The target was a DUF6152 family protein from Microvirga: MKYPLFGLFFSGALLTGGIAVAHHGWGSYDAARPISITSNVQRTSWENPHVTVVVSHQNKSWDAVLAPPFRMSARGLNPDLIKPGTPVQLEGYPSTRTDTEMRAERIIVGGKTYELR

The starting binder was an antibody Fv: VH: DVQLQESGPSLVKPSQTLSLTCSVTGDSITSDYWSWIRKFPGNRLEYMGFVDEDGDTYYNPSLKSRISITRDTSKNQYYLDLNSVTTEDTATYYCANAGLEYWGQGTLVTVSA VL: DIVLTQSPATLSVTPGNSVSLSCRASQSVNIGLHWYQQKSHESPRLLIKYADELVSGIPSRFSGSGSGTDFTLSINSVETEDFGMYFCQQSNSLPFTFGGGTKLEIK

In silico complex, binder last:
Amino acid sequence: MKYPLFGLFFSGALLTGGIAVAHHGWGSYDAARPISITSNVQRTSWENPHVTVVVSHQNKSWDAVLAPPFRMSARGLNPDLIKPGTPVQLEGYPSTRTDTEMRAERIIVGGKTYELR
Amino acid sequence: DVQLQESGPSLVKPSQTLSLTCSVTGDSITSDYWSWIRKFPGNRLEYMGFVDEDGDTYYNPSLKSRISITRDTSKNQYYLDLNSVTTEDTATYYCANAGLEYWGQGTLVTVSA
Amino acid sequence: DIVLTQSPATLSVTPGNSVSLSCRASQSVNIGLHWYQQKSHESPRLLIKYADELVSGIPSRFSGSGSGTDFTLSINSVETEDFGMYFCQQSNSLPFTFGGGTKLEIK
Repeated sequence: MKYPLFGLFFSGALLTGGIAVAHHGWGSYDAARPISITSNVQRTSWENPHVTVVVSHQNKSWDAVLAPPFRMSARGLNPDLIKPGTPVQLEGYPSTRTDTEMRAERIIVGGKTYELR
Repeated sequence: DVQLQESGPSLVKPSQTLSLTCSVTGDSITSDYWSWIRKFPGNRLEYMGFVDEDGDTYYNPSLKSRISITRDTSKNQYYLDLNSVTTEDTATYYCANAGLEYWGQGTLVTVSA
Repeated sequence: DIVLTQSPATLSVTPGNSVSLSCRASQSVNIGLHWYQQKSHESPRLLIKYADELVSGIPSRFSGSGSGTDFTLSINSVETEDFGMYFCQQSNSLPFTFGGGTKLEIK
């Protein structure tokens, strides 16, 4: 019953001083419980397979999984638009596996809505 | 430590389907995007497409719907099918992860009668 | 498709000297430009990601610069193991595209 080889879902998670977040498909997020977070970006990790940001929500730090860098760019986002201190609204779904993690299907920044799906 | 290895035939006849397998170790294929790239004689590299962690795909329009990329998560493998090949599809085929940081060793596929 | 033009096509250098390789994009790729080394019979080796981020394990004599359309790979004090092909690749727009390469020759 135990899955000994898959206790480590942090593939490619070499700590580079950034956020260590497990990357999974949308099936690891609870689509029945949408979440909206309005906050300022605390940290940004612009790397593959997904861009991530850390935000404060309900007095806790949340990891928010965004789109891959290539999709962020295709939608008109770049590292400067979501740098630390930037006000954002994140709409998506909480992780079914990790407390205080969500994956965003859209981000609102600078008055503009960016679809990430 | 992620490792990728291509396998499949080295010779394919024109009009047939080129089918390759990429075996991934050291990571689950559900935790990244997985790409196919080819290098033609004369050092021209072409990005062919990917399959993402949701099983969704992207295909380079240059391949005109001849391409299919699929995966088998239980075997930790993903696959390239390229239909209706011609001699112009002769190339070294590589599999790689999303960032194109980890590459397989490459496999030369010759399309010849 | 975004065309990446690399120059020069061939660059001959005496070990110990420094060189710069150019990559120009046909339209802006922002910072989505990456540099690879490929030696004969080997797979591409990622050197620099996102214009200027040195990949772990790559010698510090390699560095990248640029944004938008003009990018440079610099090799300070070239060593004999540095000879081979160098490619740039953009990831800002699908399909991802590669430059035609610069061959670095050691005298």

Heavy- and light-chain residues carry the prefixes H: and L:, with numbering sequential along each chain rather than by an antibody scheme. Unprefixed residues belong to the target, so H50 is a target histidine. All structures and binding effects described here were predicted by computation, and none was measured.

The site consisted mostly of loops, around H23 to G27 and W46 to H50, together with helical residues including F70, S73 and P79. In the starting model, H:Y33, H:F50, L:L94 and L:F96 gathered around F70. The acidic pair H:E53 and H:D54 met the loop containing G25, while L:Y50 lay against W46.

Step 1 swapped I to F at position L:31, in CDR-L1, and was computed to be unfavorable. The isoleucine had rested on P79, whereas the phenylalanine left it for Y3. The branched aliphatic side chain probably fitted the proline better. The starting design remained the running best.

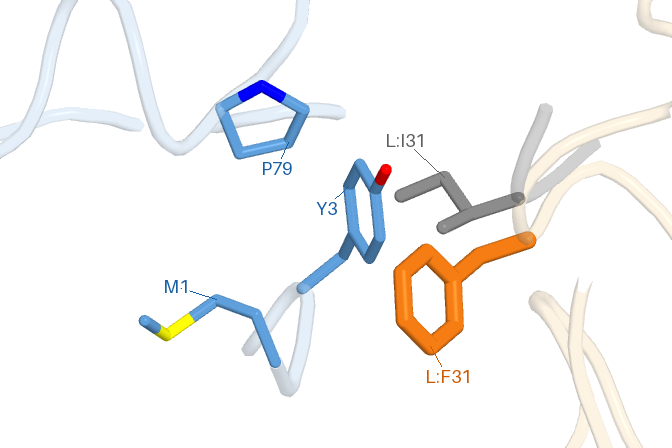
I to F at position L:31, with the old side chain in gray, the new one in orange, and target M1, Y3 and P79 in blue. The close-ups each come from a single predicted structure, whose polar contacts are dashed; the discussion ignores those that don't recur across predictions.

Step 2, N to R at position L:30 in the same loop, brought a large predicted loss and was dropped. The asparagine had only grazed N78, yet with arginine the binder could not be placed reliably on the target. So faint a contact did not explain so large an effect.

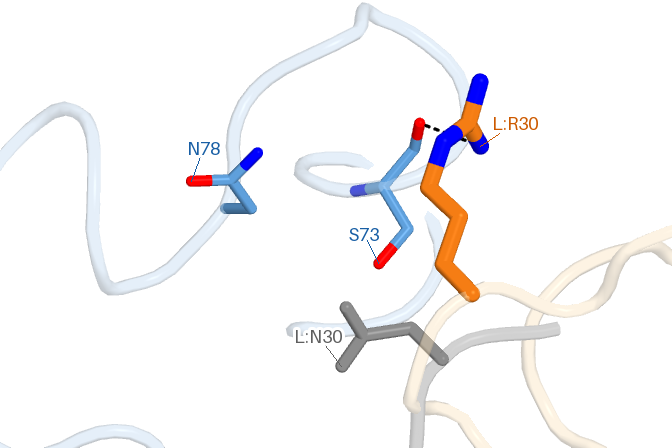
N to R at position L:30, with target S73 and N78.

In step 3, L to A at position L:94, in CDR-L3, was computed to be strongly unfavorable. The leucine had leaned on F70, and the alanine variant gave no dependable binding geometry. Trimming the side chain to a methyl group probably removed part of the hydrophobic enclosure around that ring. Leucine stayed.

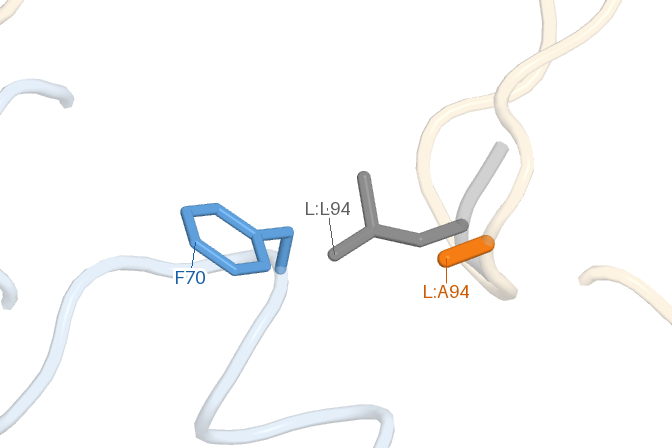
L to A at position L:94, with target F70 and the variant laid onto the earlier design's pose.

Step 4 combined Y to F at position H:33, in CDR-H1, with E to R at position L:53, in CDR-L2, for a predicted gain. Without its hydroxyl, the H:33 ring kept P68 and F70 and also reached P49. L:E53 had lacked a consistent partner, but arginine formed a salt bridge with E47 and a hydrogen bond to the W46 backbone. Both a less polar ring among prolines and a positive charge beside a glutamate made chemical sense, though their contributions could not be separated. Both entered the running best.

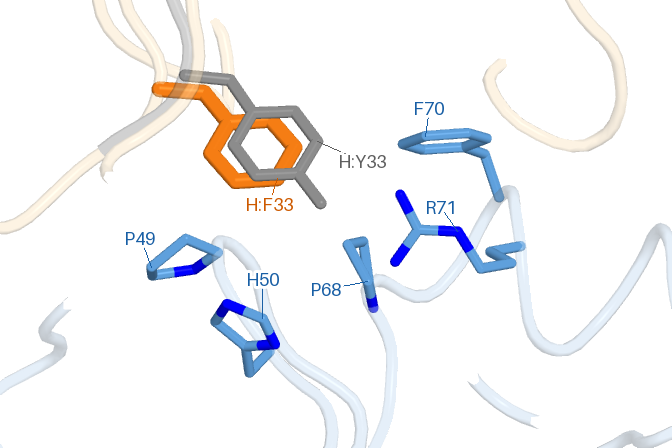
Y to F at position H:33, with target P49, H50, P68, F70 and R71.

Step 5 paired S to A at position H:31, in CDR-H1, with F to M at position H:50, in CDR-H2, and predicted binding hardly changed. Alanine lost the serine's hydrogen bond to the H23 backbone and only brushed H23 and P49. Methionine maintained the contact with F70, and elsewhere H:Y58 gained a hydrogen bond to R71. These effects may have been small or may have cancelled. Neither swap was kept.

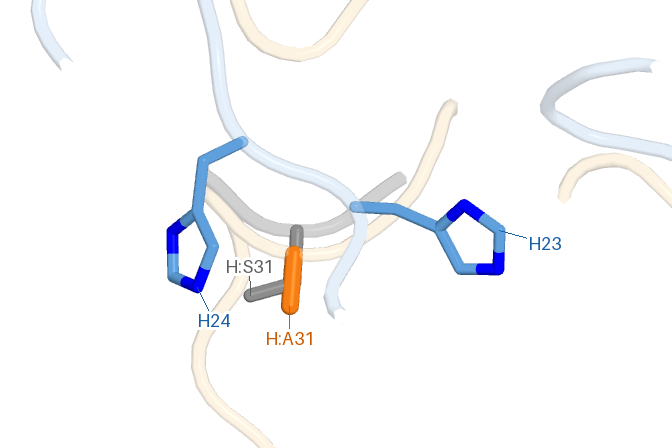
S to A at position H:31, with target H23 and H24.

For step 6, S to N at position H:31 was computed to be neutral. A hydrogen bond to H24 replaced the one to the H23 backbone, apparently an even trade between small polar side chains. Serine was retained.

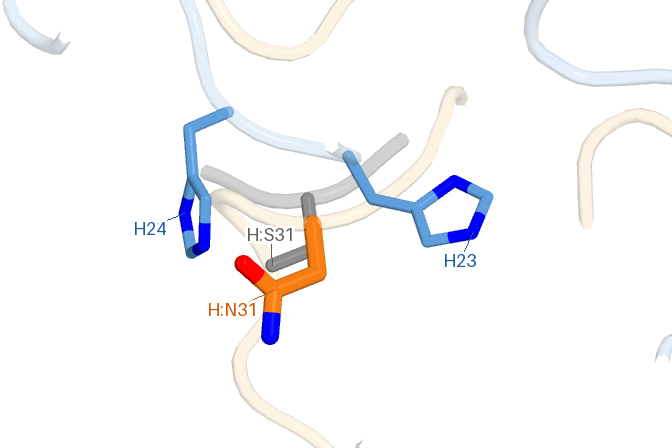
S to N at position H:31, with target H23 and H24.

Step 7 swapped A to F at position H:98, in CDR-H3, and was computed to be favorable. Alanine had touched N48 and P49. Phenylalanine kept both and extended to F70 as the binder shifted on the target. The ring plausibly filled spare room between the loop and the helix, burying more hydrophobic surface. It was carried forward.

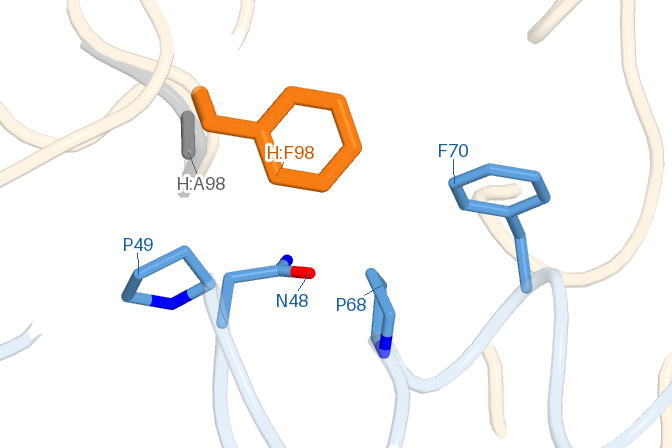
A to F at position H:98, with target N48, P49, P68 and F70 and the old binder laid onto the new pose.

Step 8, S to D at position L:56 in CDR-L2, gave neither a predicted gain nor a loss and was set aside. Serine had skimmed F10 and A13, while aspartate found no lasting contact in a shifted pose. The position seemed too peripheral to matter much.

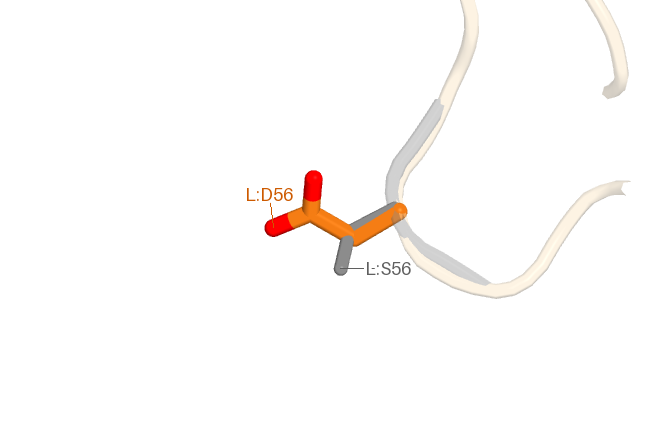
S to D at position L:56, with the old binder laid onto the new pose.

In step 9, D to V at position H:54, in CDR-H2, produced a large predicted loss. Valine still lay against G25, but its side chain could not replace the aspartate's hydrogen bond to the W26 backbone. The binder moved, with H:D32 losing its packing against P49 and H:E53 against H50. The aspartate, which stayed, probably anchored this side of the interface.

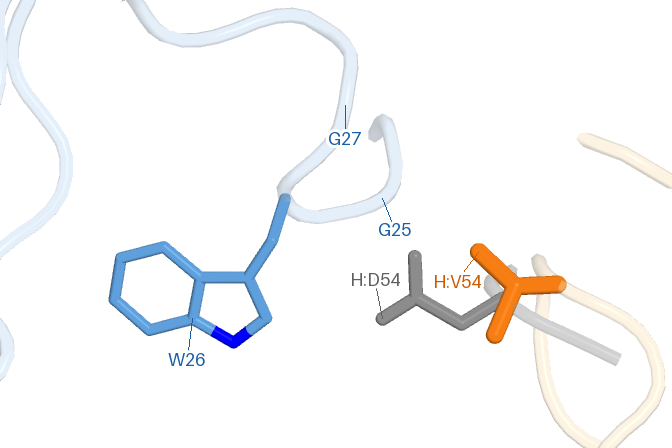
D to V at position H:54, with target G25, W26 and G27.

Step 10 made two swaps, S to G at position L:56 and F to L at position L:96, in CDR-L3, which together were computed to be unfavorable. Glycine gave up the faint contacts with F10 and A13, and leucine failed to hold the phenylalanine's contact with F70. As the pose changed, H:E53 came off G25 and H:F98 off P49. Given the earlier tolerance at L:56, the missing ring was the likelier cause, although it was not tested alone. Both swaps were discarded.

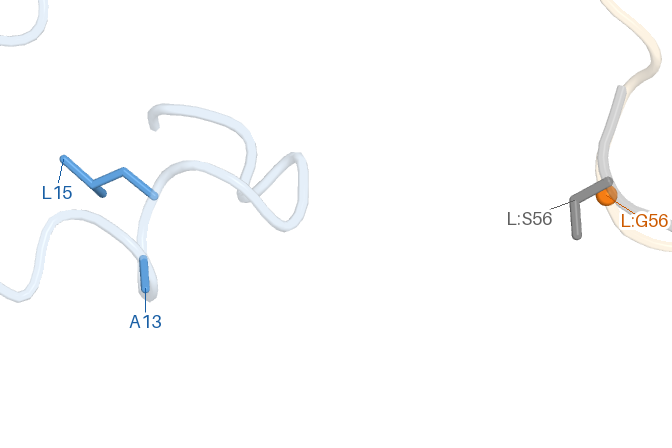
S to G at position L:56, with target A13 and L15.

Step 11 swapped Y to W at position L:50, in CDR-L2, and yielded a predicted gain. Tyrosine had sat against W46 and hydrogen-bonded to N48. In an adjusted pose, tryptophan spread across W46, E47 and P69, exchanging the N48 bond for hydrogen bonds to E47 and the W46 backbone. The indole's broader face, combined with a polar NH, seemed to suit this partly polar patch. This variant became the running best.

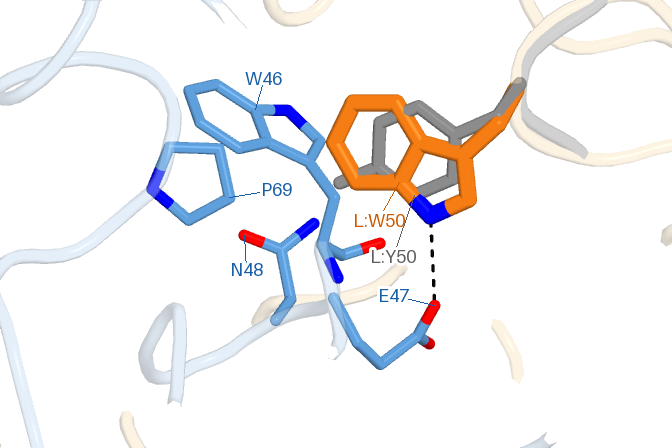
Y to W at position L:50, with target W46, E47, N48 and P69 and the old binder laid onto the new pose.

In step 12, E to L at position H:53, in CDR-H2, came with I to F at position L:31, and the result was a predicted loss. The glutamate had contacted H24, G25 and H50, with a hydrogen bond to H50 and a salt bridge to R103. Leucine offered only nonpolar contact with H23, H24 and H50. The binder shifted, bringing H:D54 against W26, and the L:31 contact with P79 disappeared again. Because the light-chain swap had been unfavorable alone in step 1, the loss could not be pinned on leucine. Neither was adopted.

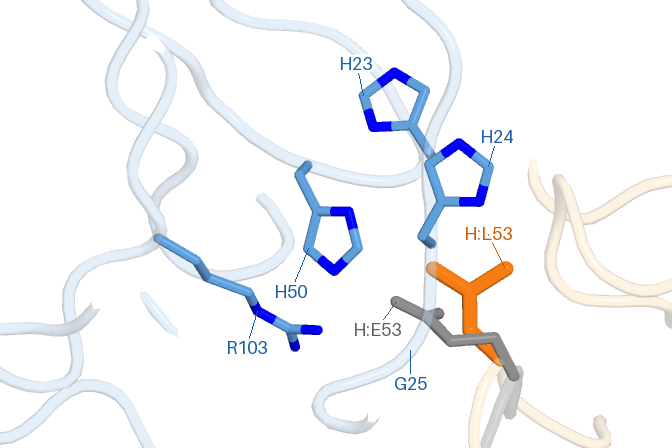
E to L at position H:53, with target H23, H24, G25, H50 and R103.

Step 13 joined D to L at position H:54 with F to G at position H:98 and was computed to be strongly unfavorable. Like valine, leucine kept G25 but lost the bond to the W26 backbone. Glycine abandoned P49 and F70 and scarcely reached N48. In the altered pose, H:F33 slipped off H50, and H:E53 off H24 and G25. Each swap removed a feature that earlier predictions had favored, so both probably contributed. The running best stood.

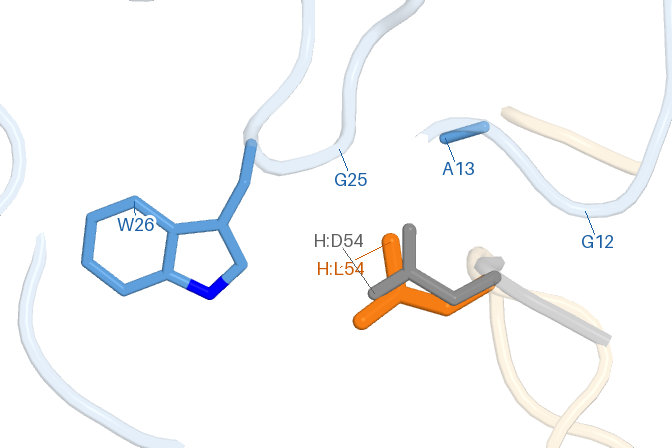
D to L at position H:54, with target G12, A13, G25 and W26 and the old binder laid onto the new pose.

Step 14 tried S to A at position H:31 alone, with essentially no predicted change. In this running best the serine only brushed H23 and H24, and alanine still brushed H23, so the hydroxyl appeared dispensable. The swap was not kept.

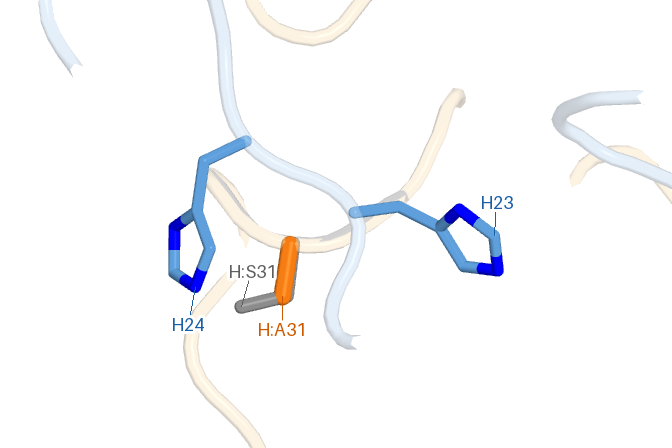
S to A at position H:31, beside target H23 and H24.

Step 15 combined S to A at position H:31 with E to M at position H:53 and was computed to be roughly neutral. Alanine again grazed H23. With a shift in pose, methionine lay along H23, H24, P49 and H50, giving up G25, the hydrogen bond to H50 and the salt bridge to R103. Since alanine alone had been neutral, packing by the flexible methionine plausibly made up for the lost polar bonds. The running best was unchanged.

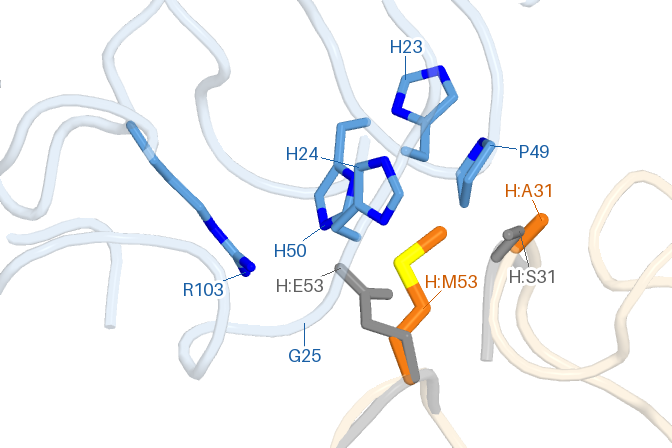
E to M at position H:53 and S to A at position H:31, with target H23, H24, G25, P49, H50 and R103.

Step 16, T to S at position H:30 in CDR-H1, left predicted binding about level. Both residues made only glancing contact with H23 and H24, suggesting that the methyl group did little. Threonine stayed.

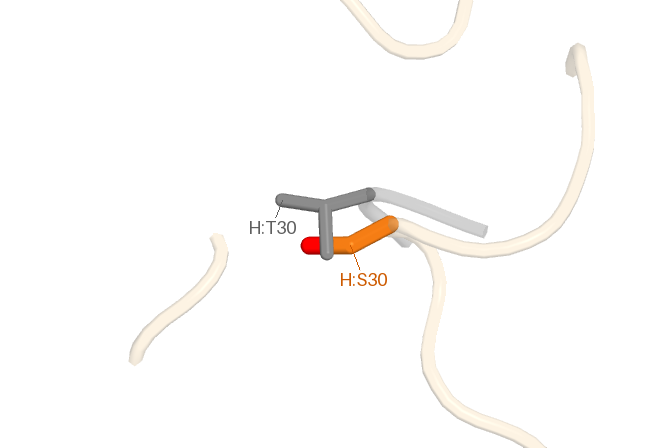
A close-up of T to S at position H:30.

The best design overall was the one from step 11, a large predicted gain over the start, with a confidently modelled interface. It carried Y to F at position H:33, A to F at position H:98, Y to W at position L:50 and E to R at position L:53.

Its sequence was: VH: DVQLQESGPSLVKPSQTLSLTCSVTGDSITSDFWSWIRKFPGNRLEYMGFVDEDGDTYYNPSLKSRISITRDTSKNQYYLDLNSVTTEDTATYYCANFGLEYWGQGTLVTVSA VL: DIVLTQSPATLSVTPGNSVSLSCRASQSVNIGLHWYQQKSHESPRLLIKWADRLVSGIPSRFSGSGSGTDFTLSINSVETEDFGMYFCQQSNSLPFTFGGGTKLEIK

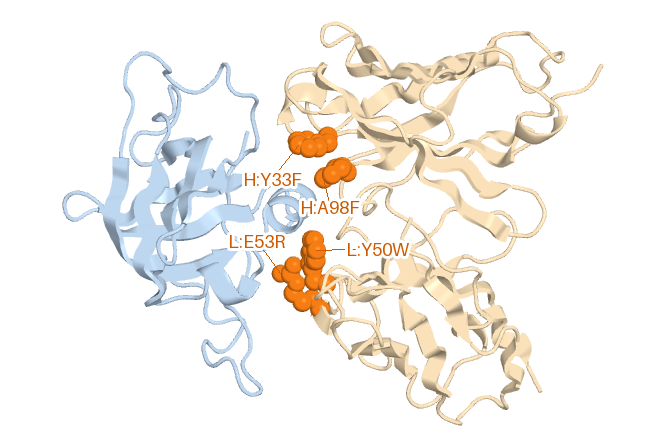
The whole final complex, with the target in pale blue, the binder in pale orange, and side chains that differ from the start as orange spheres.

Taken together, the predictions favored a binder that surrounded F70 with substantial hydrophobic side chains, here H:F50, H:F98, L:L94 and L:F96, with H:F33 covering nearby P49, H50 and P68. At W46 and E47 they favored a broad aromatic at L:50, accompanied by positive charge: L:R53 and the framework residue L:K49 both formed salt bridges with E47, although the arginine's predicted benefit was seen only together with H:F33. They also preferred aspartate at H:54, bonded to the W26 backbone, and isoleucine at L:31 against P79.

There was latitude at the peripheral positions H:30, H:31 and L:56, and methionine was tolerated at H:50 or H:53 alongside H:A31. The changes to avoid, by these predictions, were an aliphatic residue at H:54, arginine at L:30, phenylalanine at L:31, and smaller side chains around F70, most clearly at L:94 and probably also at L:96 and H:98.